# Mutating a helical minibinder against a bacterial protein domain

The site on this target, a bacterial large polyvalent protein associated domain-containing protein, mixes aromatic and aliphatic side chains with acidic and amide-bearing loops. A binder has to cover the greasy surface without stranding polar groups, which lose their water on burial and need new partners.

Target sequence: MKDERGLYYHPFPQNTHVRMYVRETGEGTCFRLWNSDDPNLWEEHGWVSYDAIRQASAMYKGEGFNPNEAYDIEVARELLRKTS

Starting binder, 66 residues: KKLSEKEIEKLERAYESMSDFLEELEAMIEEDEELSEEEREELRKIASFLRAHNRLTKGNIDWALN

Structure prediction before any mutation:
């Protein structure tokens, strides 16, 4: 899907208020979070590379942050392929 | 139905656990004298990302409870 912020998917299919935006940069595939119920979220963080997400996952060993559940690299790559 | 009680409890535990980790991470970023400024900035970016993720988790909890 696409809008004025770019390409996105729904990381939680039942909650369409949340969008995961994707783009390709020199750092690789990057992600950014958006939530219509939390409008400041977008401005209070920035684009994060998949490599940085993996580094964060290695530092955090607790339950509930699993990059494969929200940061779907294969969905992101397919969205980017279709627009290239 | 949005989410089950068990799913909401799992999200609440995840939110609390990440919040505790973020407090430790942010304290380390500012207090560990062995970090270079470059290392400190990279960790700040990671912490900012994890805080955004944790706010998303809280948003899902609030969405599910409405």
């Amino acid at each position: 899907m696409k809008d004025e912020r770019g390409l996105y998917y729904h990381p939680f299919p039942q909650n369409t208020h949340v969008r995961m935006y994707v783009r390709e940069t020199g750092e690789g595939t990057c992600f950014r979070l958006w939530n219509s119920d939390d409008p400041n979220l977008w401005e209070e963080h920035g684009w994060v590379s998949y490599d940085a997400i993996r580094q964060a996952s290695a530092m955090y060993k607790g339950e509930g942050f699993n990059p494969n559940e929200a940061y779907d690299i294969e969905v992101a790559r397919e969205l980017l392929r279709k627009t290239s | 139905k949005k989410l089950s009680e068990k799913e909401i409890e799992k999200l609440e535990r995840a939110y609390e656990s990440m919040s505790d980790f973020l407090e430790e991470l942010e304290a380390m970023i500012e207090e560990d004298e062995e970090l270079s400024e470059e290392e400190r900035e990279e960790l700040r970016k990671i912490a900012s990302f994890l805080r955004a993720h944790n706010r998303l988790t809280k948003g899902n909890i609030d969405w599910a409870l409405n």

All structures and outcomes here were computed, with predicted complexes judged at their interface, and none was measured. Each round mutated the baseline, the best design up to then.

## Round 1: Ser17→Tyr/Leu43→Tyr/Phe49→Tyr

Predicted binding was far weaker with these three tyrosines. In binder helix 1, Ser17's hydrogen bond to target Tyr60 gave way to packing on target Gly64 and Phe65. In helix 2, Tyr43 added target Ala56 to the existing Met59 contact. Phe49 had filled a hydrophobic patch including target Val48, Ile53 and Phe65, whereas Tyr49 hydrogen-bonded to the target backbone from Phe31 to Leu33. The pose shifted, and no single mutation can be blamed.

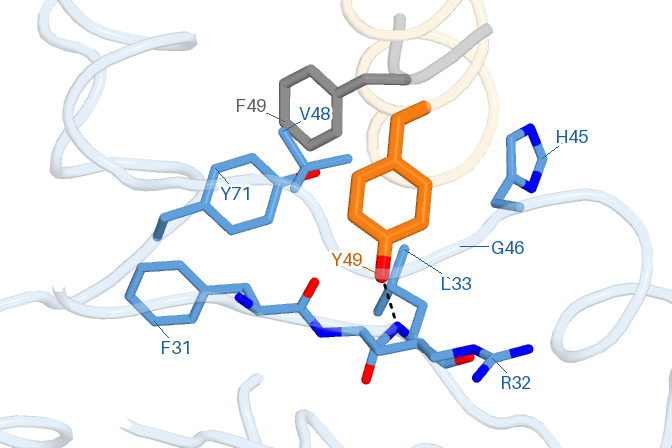
Phe49→Tyr, with the old side chain gray, the new one orange and target residues, including Phe31, Arg32, Leu33 and Tyr71, blue. These views use one predicted model apiece and draw its polar contacts as dashes; the text follows the consensus of the predictions, so the two can differ.

## Round 2: Glu42→Trp

Glu42→Trp, in helix 2, ranked lower. The glutamate had no steady partner, while the tryptophan lay against target Ala52, Gln55 and Ala56. However, the binder moved, and its Ser17 and Met18 lost target Tyr60. The new packing apparently did not repay that disruption.

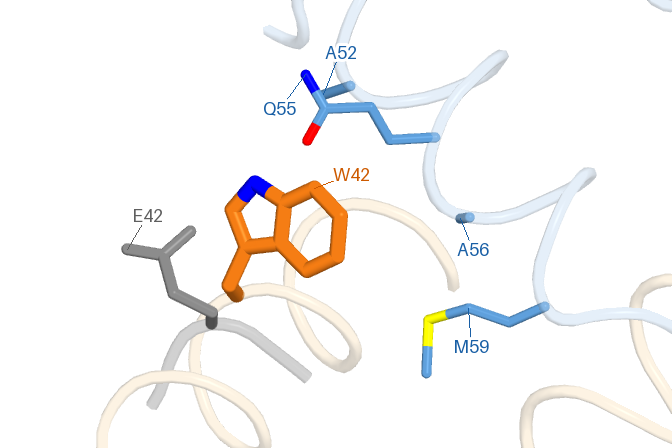
Glu42→Trp beside target Ala52, Gln55, Ala56 and Met59.

## Round 3: Ala14→Val/Leu43→Glu/His53→Val

This triple mutant was predicted to bind far more weakly. In a shifted pose, binder position 14 in helix 1 moved from target Gly64 to Glu69. Glu43 only grazed target Met59, a nonpolar neighbour ill suited to a charge. His53, in helix 2, had packed on target Phe65 and Tyr71 and hydrogen-bonded to the latter, but valine made only glancing contacts. Any of the three could have contributed.

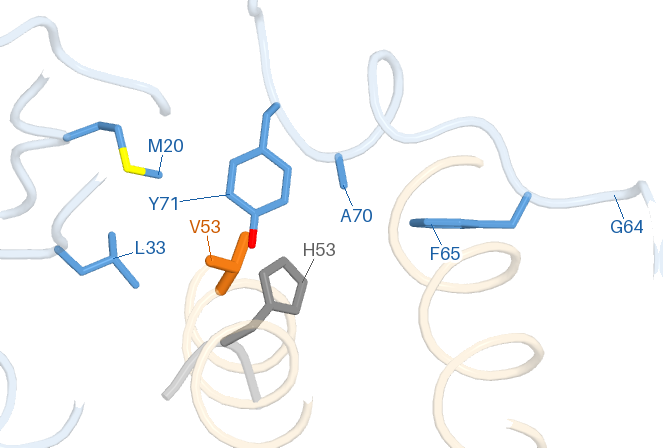
His53→Val amid target Met20, Leu33, Phe65, Ala70 and Tyr71.

## Round 4: Ala52→Gly

Predicted affinity fell with Ala52→Gly in helix 2. The binder's alanine had rested on target His45, while glycine merely brushed target Leu33 and Leu41. The pose changed, again breaking helix 1's contacts with target Tyr60. Losing the methyl group probably removed a small support in this setting, and glycine also makes a helix more flexible.

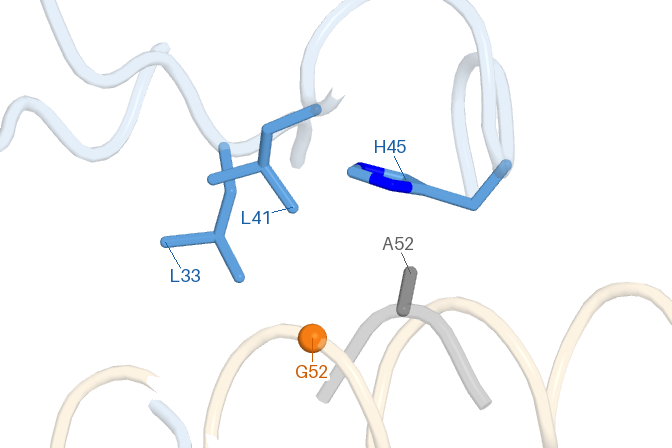
Ala52→Gly near target Leu33, Leu41 and His45.

## Round 5: Leu43→Tyr

On its own, Leu43→Tyr ranked below the baseline. Leucine had touched target Met59, and the larger ring reached target Ala56 as well. Yet the binder shifted, with its Ala14 leaving target Gly64 and its Ser17 and Met18 leaving target Tyr60. The cost seemed to lie in this rearrangement.

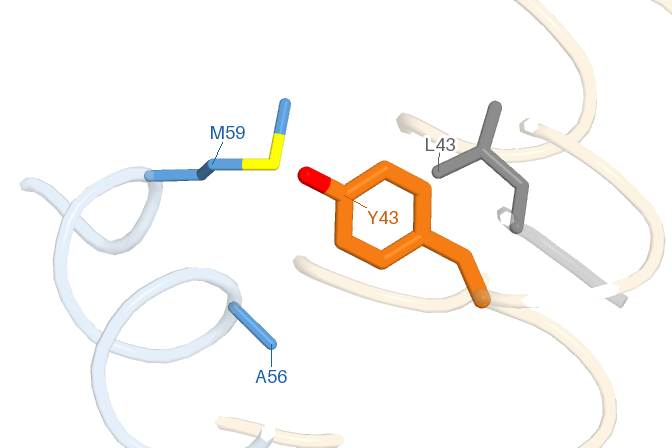
Leu43→Tyr with target Ala56 and Met59.

## Round 6: Leu43→Tyr/Asn60→Gln

This pair was predicted to bind more tightly and became the baseline. The pose held, with Tyr43 on target Met59. Gln60, late in helix 2, packed on target Phe12 and hydrogen-bonded to target Asn15, just as asparagine had. Elsewhere, binder Phe49, Arg55 and Leu56 gained packing on target His45, Asp38 and Leu41, respectively.

Comparison with round 5 shows that Gln60 made the difference when Tyr43 was present, although it was never tried alone. Its extra methylene may have let the amide reach its partner with less strain.

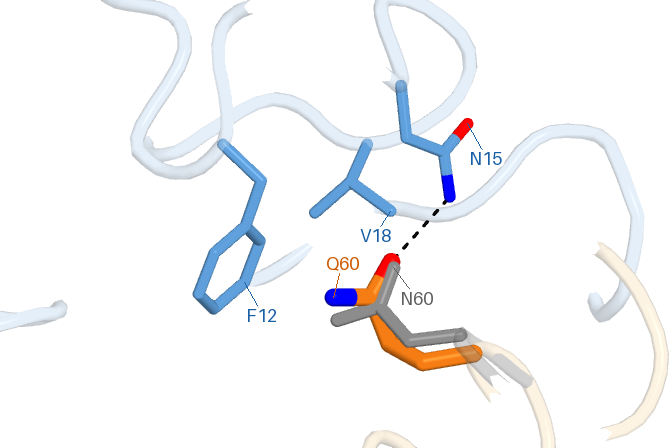
Asn60→Gln next to target Phe12, Asn15 and Val18.

## Round 7: Leu56→Ala

Trimming Leu56 to alanine weakened predicted binding. From helix 2, the leucine had reached a hydrophobic cluster of target Phe12, Val18, Leu33 and Leu41. Alanine scarcely touched Phe12 and Val18, and binder Arg13 lost a salt bridge to target Glu63. A methyl group was probably too small to fill the space.

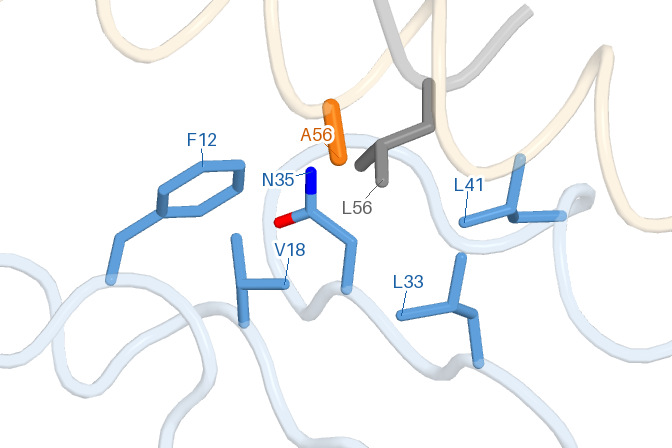
Leu56→Ala facing target Phe12, Val18, Leu33, Asn35 and Leu41.

## Round 8: Ala52→Val

The Ala52→Val design ranked lower. Valine kept alanine's contacts with target Glu44 and His45 and added target Leu41. Meanwhile, binder Arg55 stopped packing on target Asp38 and Leu41, and binder Phe49 left target His45. The branched side chain likely crowded its neighbours.

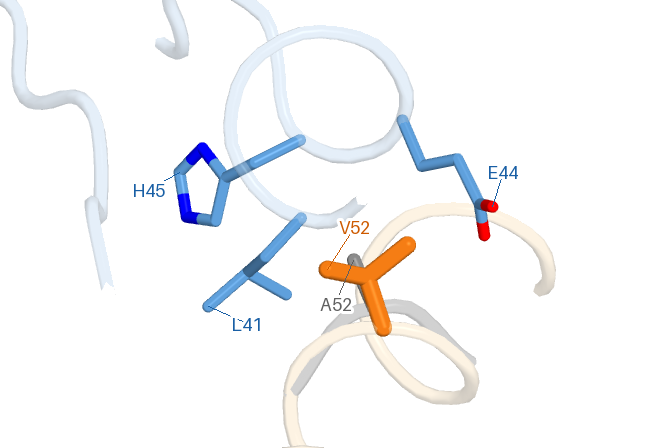
Ala52→Val against target Leu41, Glu44 and His45.

## Round 9: Arg55→Gln

Replacing Arg55 with glutamine lowered predicted affinity. This helix 2 arginine had formed salt bridges with target Asp38 and Glu44 while packing on target Leu41. The shorter, neutral glutamine found no lasting partner, and the pose shifted. Charge pairing at this acidic edge probably helped hold the binder in place.

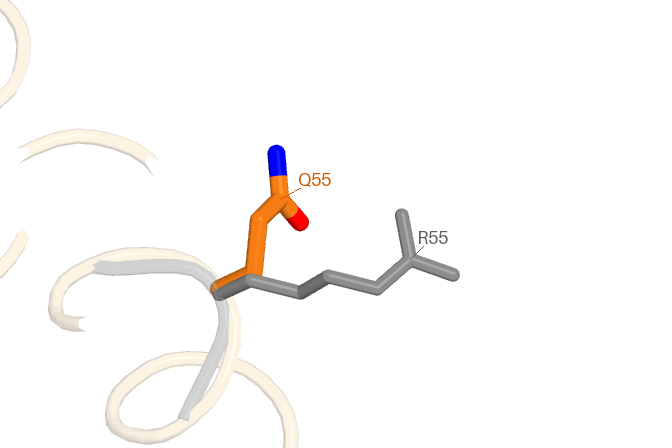
Arg55→Gln, with the old binder laid onto the new pose and no target residue near enough to draw.

## Round 10: Tyr43→Lys/Phe49→Tyr/Leu56→Asn

Together these mutations were predicted to bind more weakly. Lys43 gave up the contact with target Met59. Tyr49 kept most of phenylalanine's packing and hydrogen-bonded to target Tyr71, but lost target His45. Asn56 hydrogen-bonded to target Asn35 and stayed on target Val18 and Leu33, losing Phe12 and Leu41. The new hydrogen bonds seemingly did not offset the lost packing, though the individual effects cannot be separated.

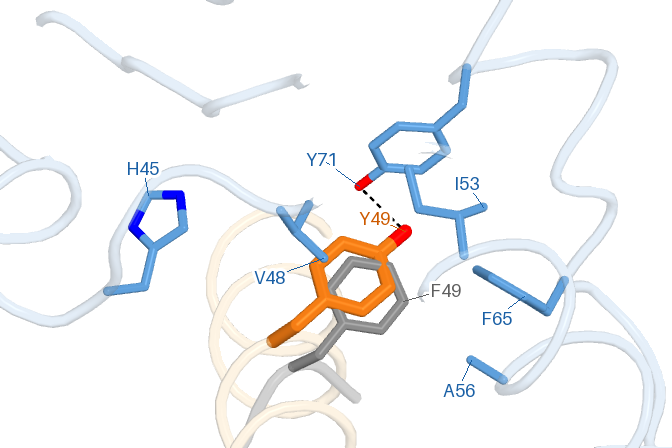
Phe49→Tyr among target His45, Val48, Ile53, Ala56, Phe65 and Tyr71.

## Round 11: Lys2→Tyr/Leu50→Thr

Predicted affinity was far lower for this pair. Lys2, in the binder's N-terminal loop, had only skimmed target Gln14, and tyrosine made no steady contact. Leu50, in helix 2, had covered target Ala56 and Phe65, whereas threonine hydrogen-bonded to target Tyr71 in an altered pose. Losing the leucine is the likelier cause, but neither mutation was tested alone.

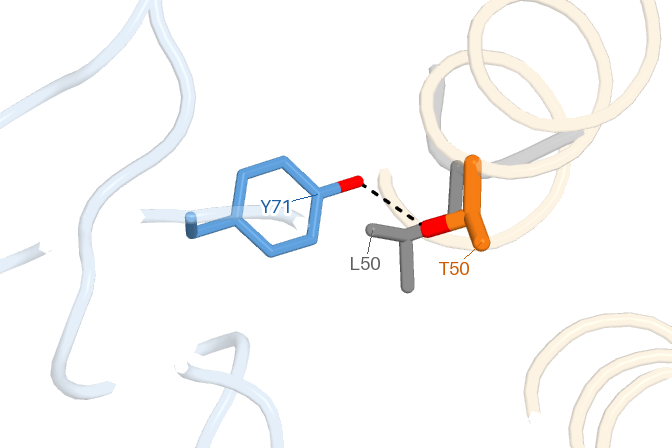
Leu50→Thr near target Tyr71, with the old binder superimposed on the new pose.

## Round 12: Lys45→Tyr/Phe49→Leu/Ala52→Gly

This helix 2 combination ranked higher, and all three mutations were carried forward. Lys45 had lacked a steady partner, but Tyr45 packed on target Val48 and Ala52. The smaller Leu49 kept target Val48, Ile53 and Phe65 and gained target Ala52, giving up His45, Ala56 and Tyr71. Gly52 lost alanine's packing on target Glu44 and His45, while binder Arg55 and the backbone of binder Ser48 now engaged that histidine.

Smaller side chains may have let the helix settle differently. Gly52 had ranked lower alone on the starting design, so its effect may depend on its neighbours, or the other mutations may have outweighed it.

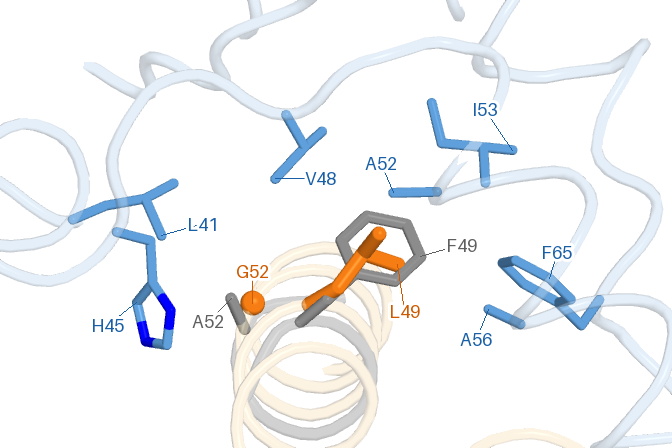
Phe49→Leu/Ala52→Gly with target Leu41, His45, Val48, Ala52, Ile53 and Phe65.

## Round 13: Thr57→Ile

Thr57→Ile strengthened predicted binding and joined the baseline. Threonine, in helix 2, had made no steady contact, while isoleucine packed on target Phe65. Binder Met18 and Leu50 left that ring, and Met18 picked up target Pro67. A longer, wholly nonpolar side chain plausibly suited the aromatic surface better than one bearing a hydroxyl.

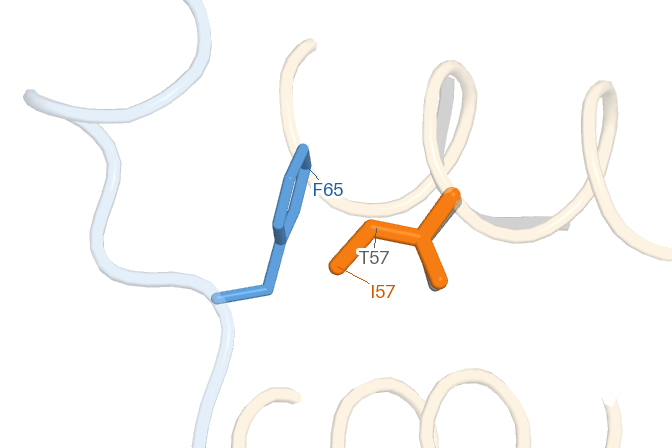
Thr57→Ile beside target Phe65.

## Round 14: Arg55→Tyr

With Arg55→Tyr, the design ranked lower. Tyrosine still packed on target Leu41, but the salt bridges to target Asp38 and Glu44 and the hydrogen bond to target His45 disappeared. As with glutamine, the result suggested that a neutral side chain could not replace the charge.

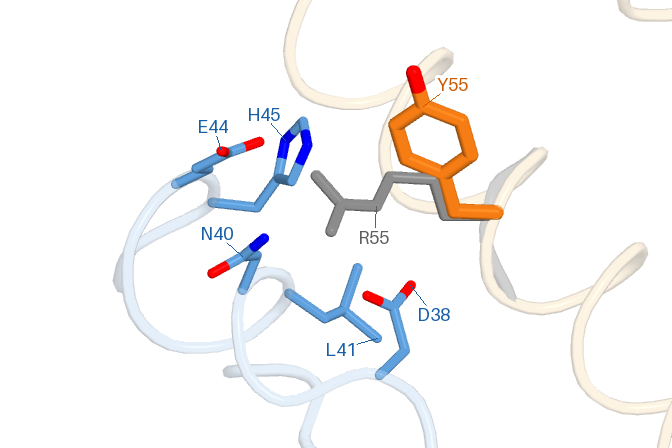
Arg55→Tyr near target Asp38, Asn40, Leu41, Glu44 and His45.

## Round 15: Ile46→Phe/Gln60→Trp

These two aromatics in helix 2 made predicted binding far weaker. Phe46 kept isoleucine's contacts with target Ala52, Gln55 and Ala56 and added target Met59. Trp60 stayed on target Phe12 but lacked the hydrogen bond to target Asn15. Binder His53 also lost target Pro67 and its hydrogen bond to the target's Phe65 backbone. Added bulk may have disturbed the fit, with either ring potentially responsible.

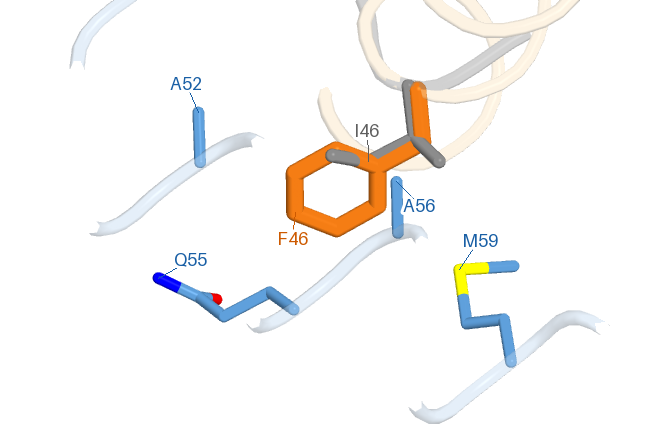
Ile46→Phe with target Ala52, Gln55, Ala56 and Met59.

## Round 16: Phe21→Val

The Phe21→Val mutant was predicted to bind more weakly. The helix 1 phenylalanine had lain across target Met59 and Tyr60, while valine hardly reached Met59. Hydrogen bonds from binder Ser17 to target Tyr60 and from binder Trp63 to target Asn15 also vanished. The ring probably helped seat helix 1.

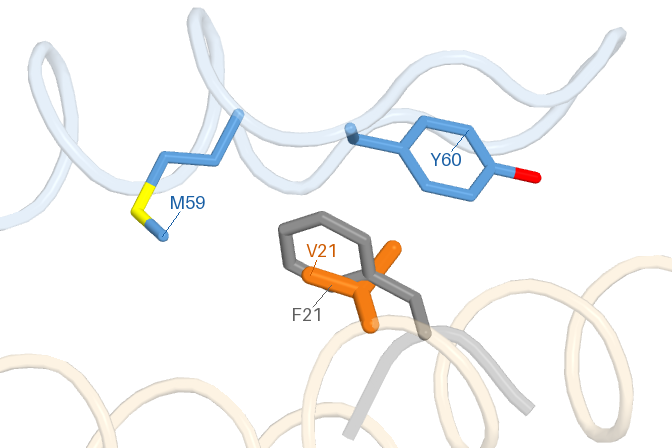
Phe21→Val opposite target Met59 and Tyr60.

## The resulting design

The best design came from round 13 and carried Leu43→Tyr/Lys45→Tyr/Phe49→Leu/Ala52→Gly/Thr57→Ile/Asn60→Gln. It ranked far above the start, with a confidently predicted interface.

Final sequence: KKLSEKEIEKLERAYESMSDFLEELEAMIEEDEELSEEEREEYRYIASLLRGHNRLIKGQIDWALN

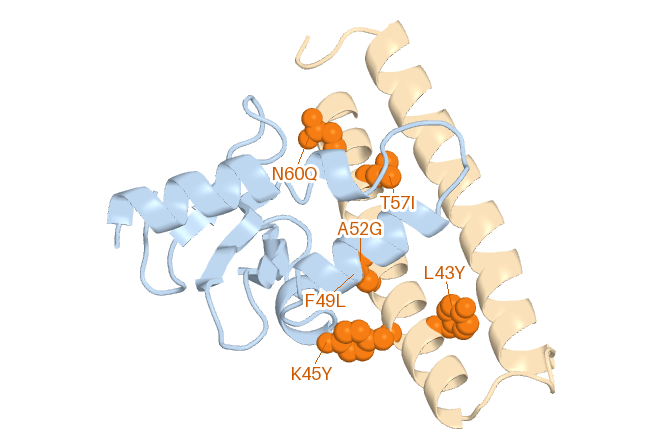
The whole final complex, with the target pale blue, the binder pale orange and side chains that differ from the start as orange spheres.

## What this target wants from a binder

The predictions favored nonpolar side chains along binder helix 2: Ile46, Leu49 and Leu50 on the target helix around Ala52 and Ala56, Leu56 on target Phe12 and Leu33, and Ile57 on target Phe65. In binder helix 1, they favored a large ring at 21 over target Met59 and Tyr60, accompanied by Met18 and the hydrogen-bonding Ser17.

Around that core, they favored a long, positive side chain at binder position 55 for target Asp38 and Glu44, and glutamine at 60 for target Asn15. Binder His53 hydrogen-bonded to the target's Phe65 backbone and binder Trp63 covered target Gln14 and Asn15, though neither position was tested alone. Binder Tyr43 and Gly52 were favored only in combinations.

On the binder, the predictions argued against shrinking positions 21 or 56, neutralizing 55, or placing tryptophan at 42 or valine at 52. Polar replacements at 49, 50 and 56 appeared only in lower-ranked combinations. Every design whose pose shifted also ranked lower, so new contacts were best added without dislodging existing ones.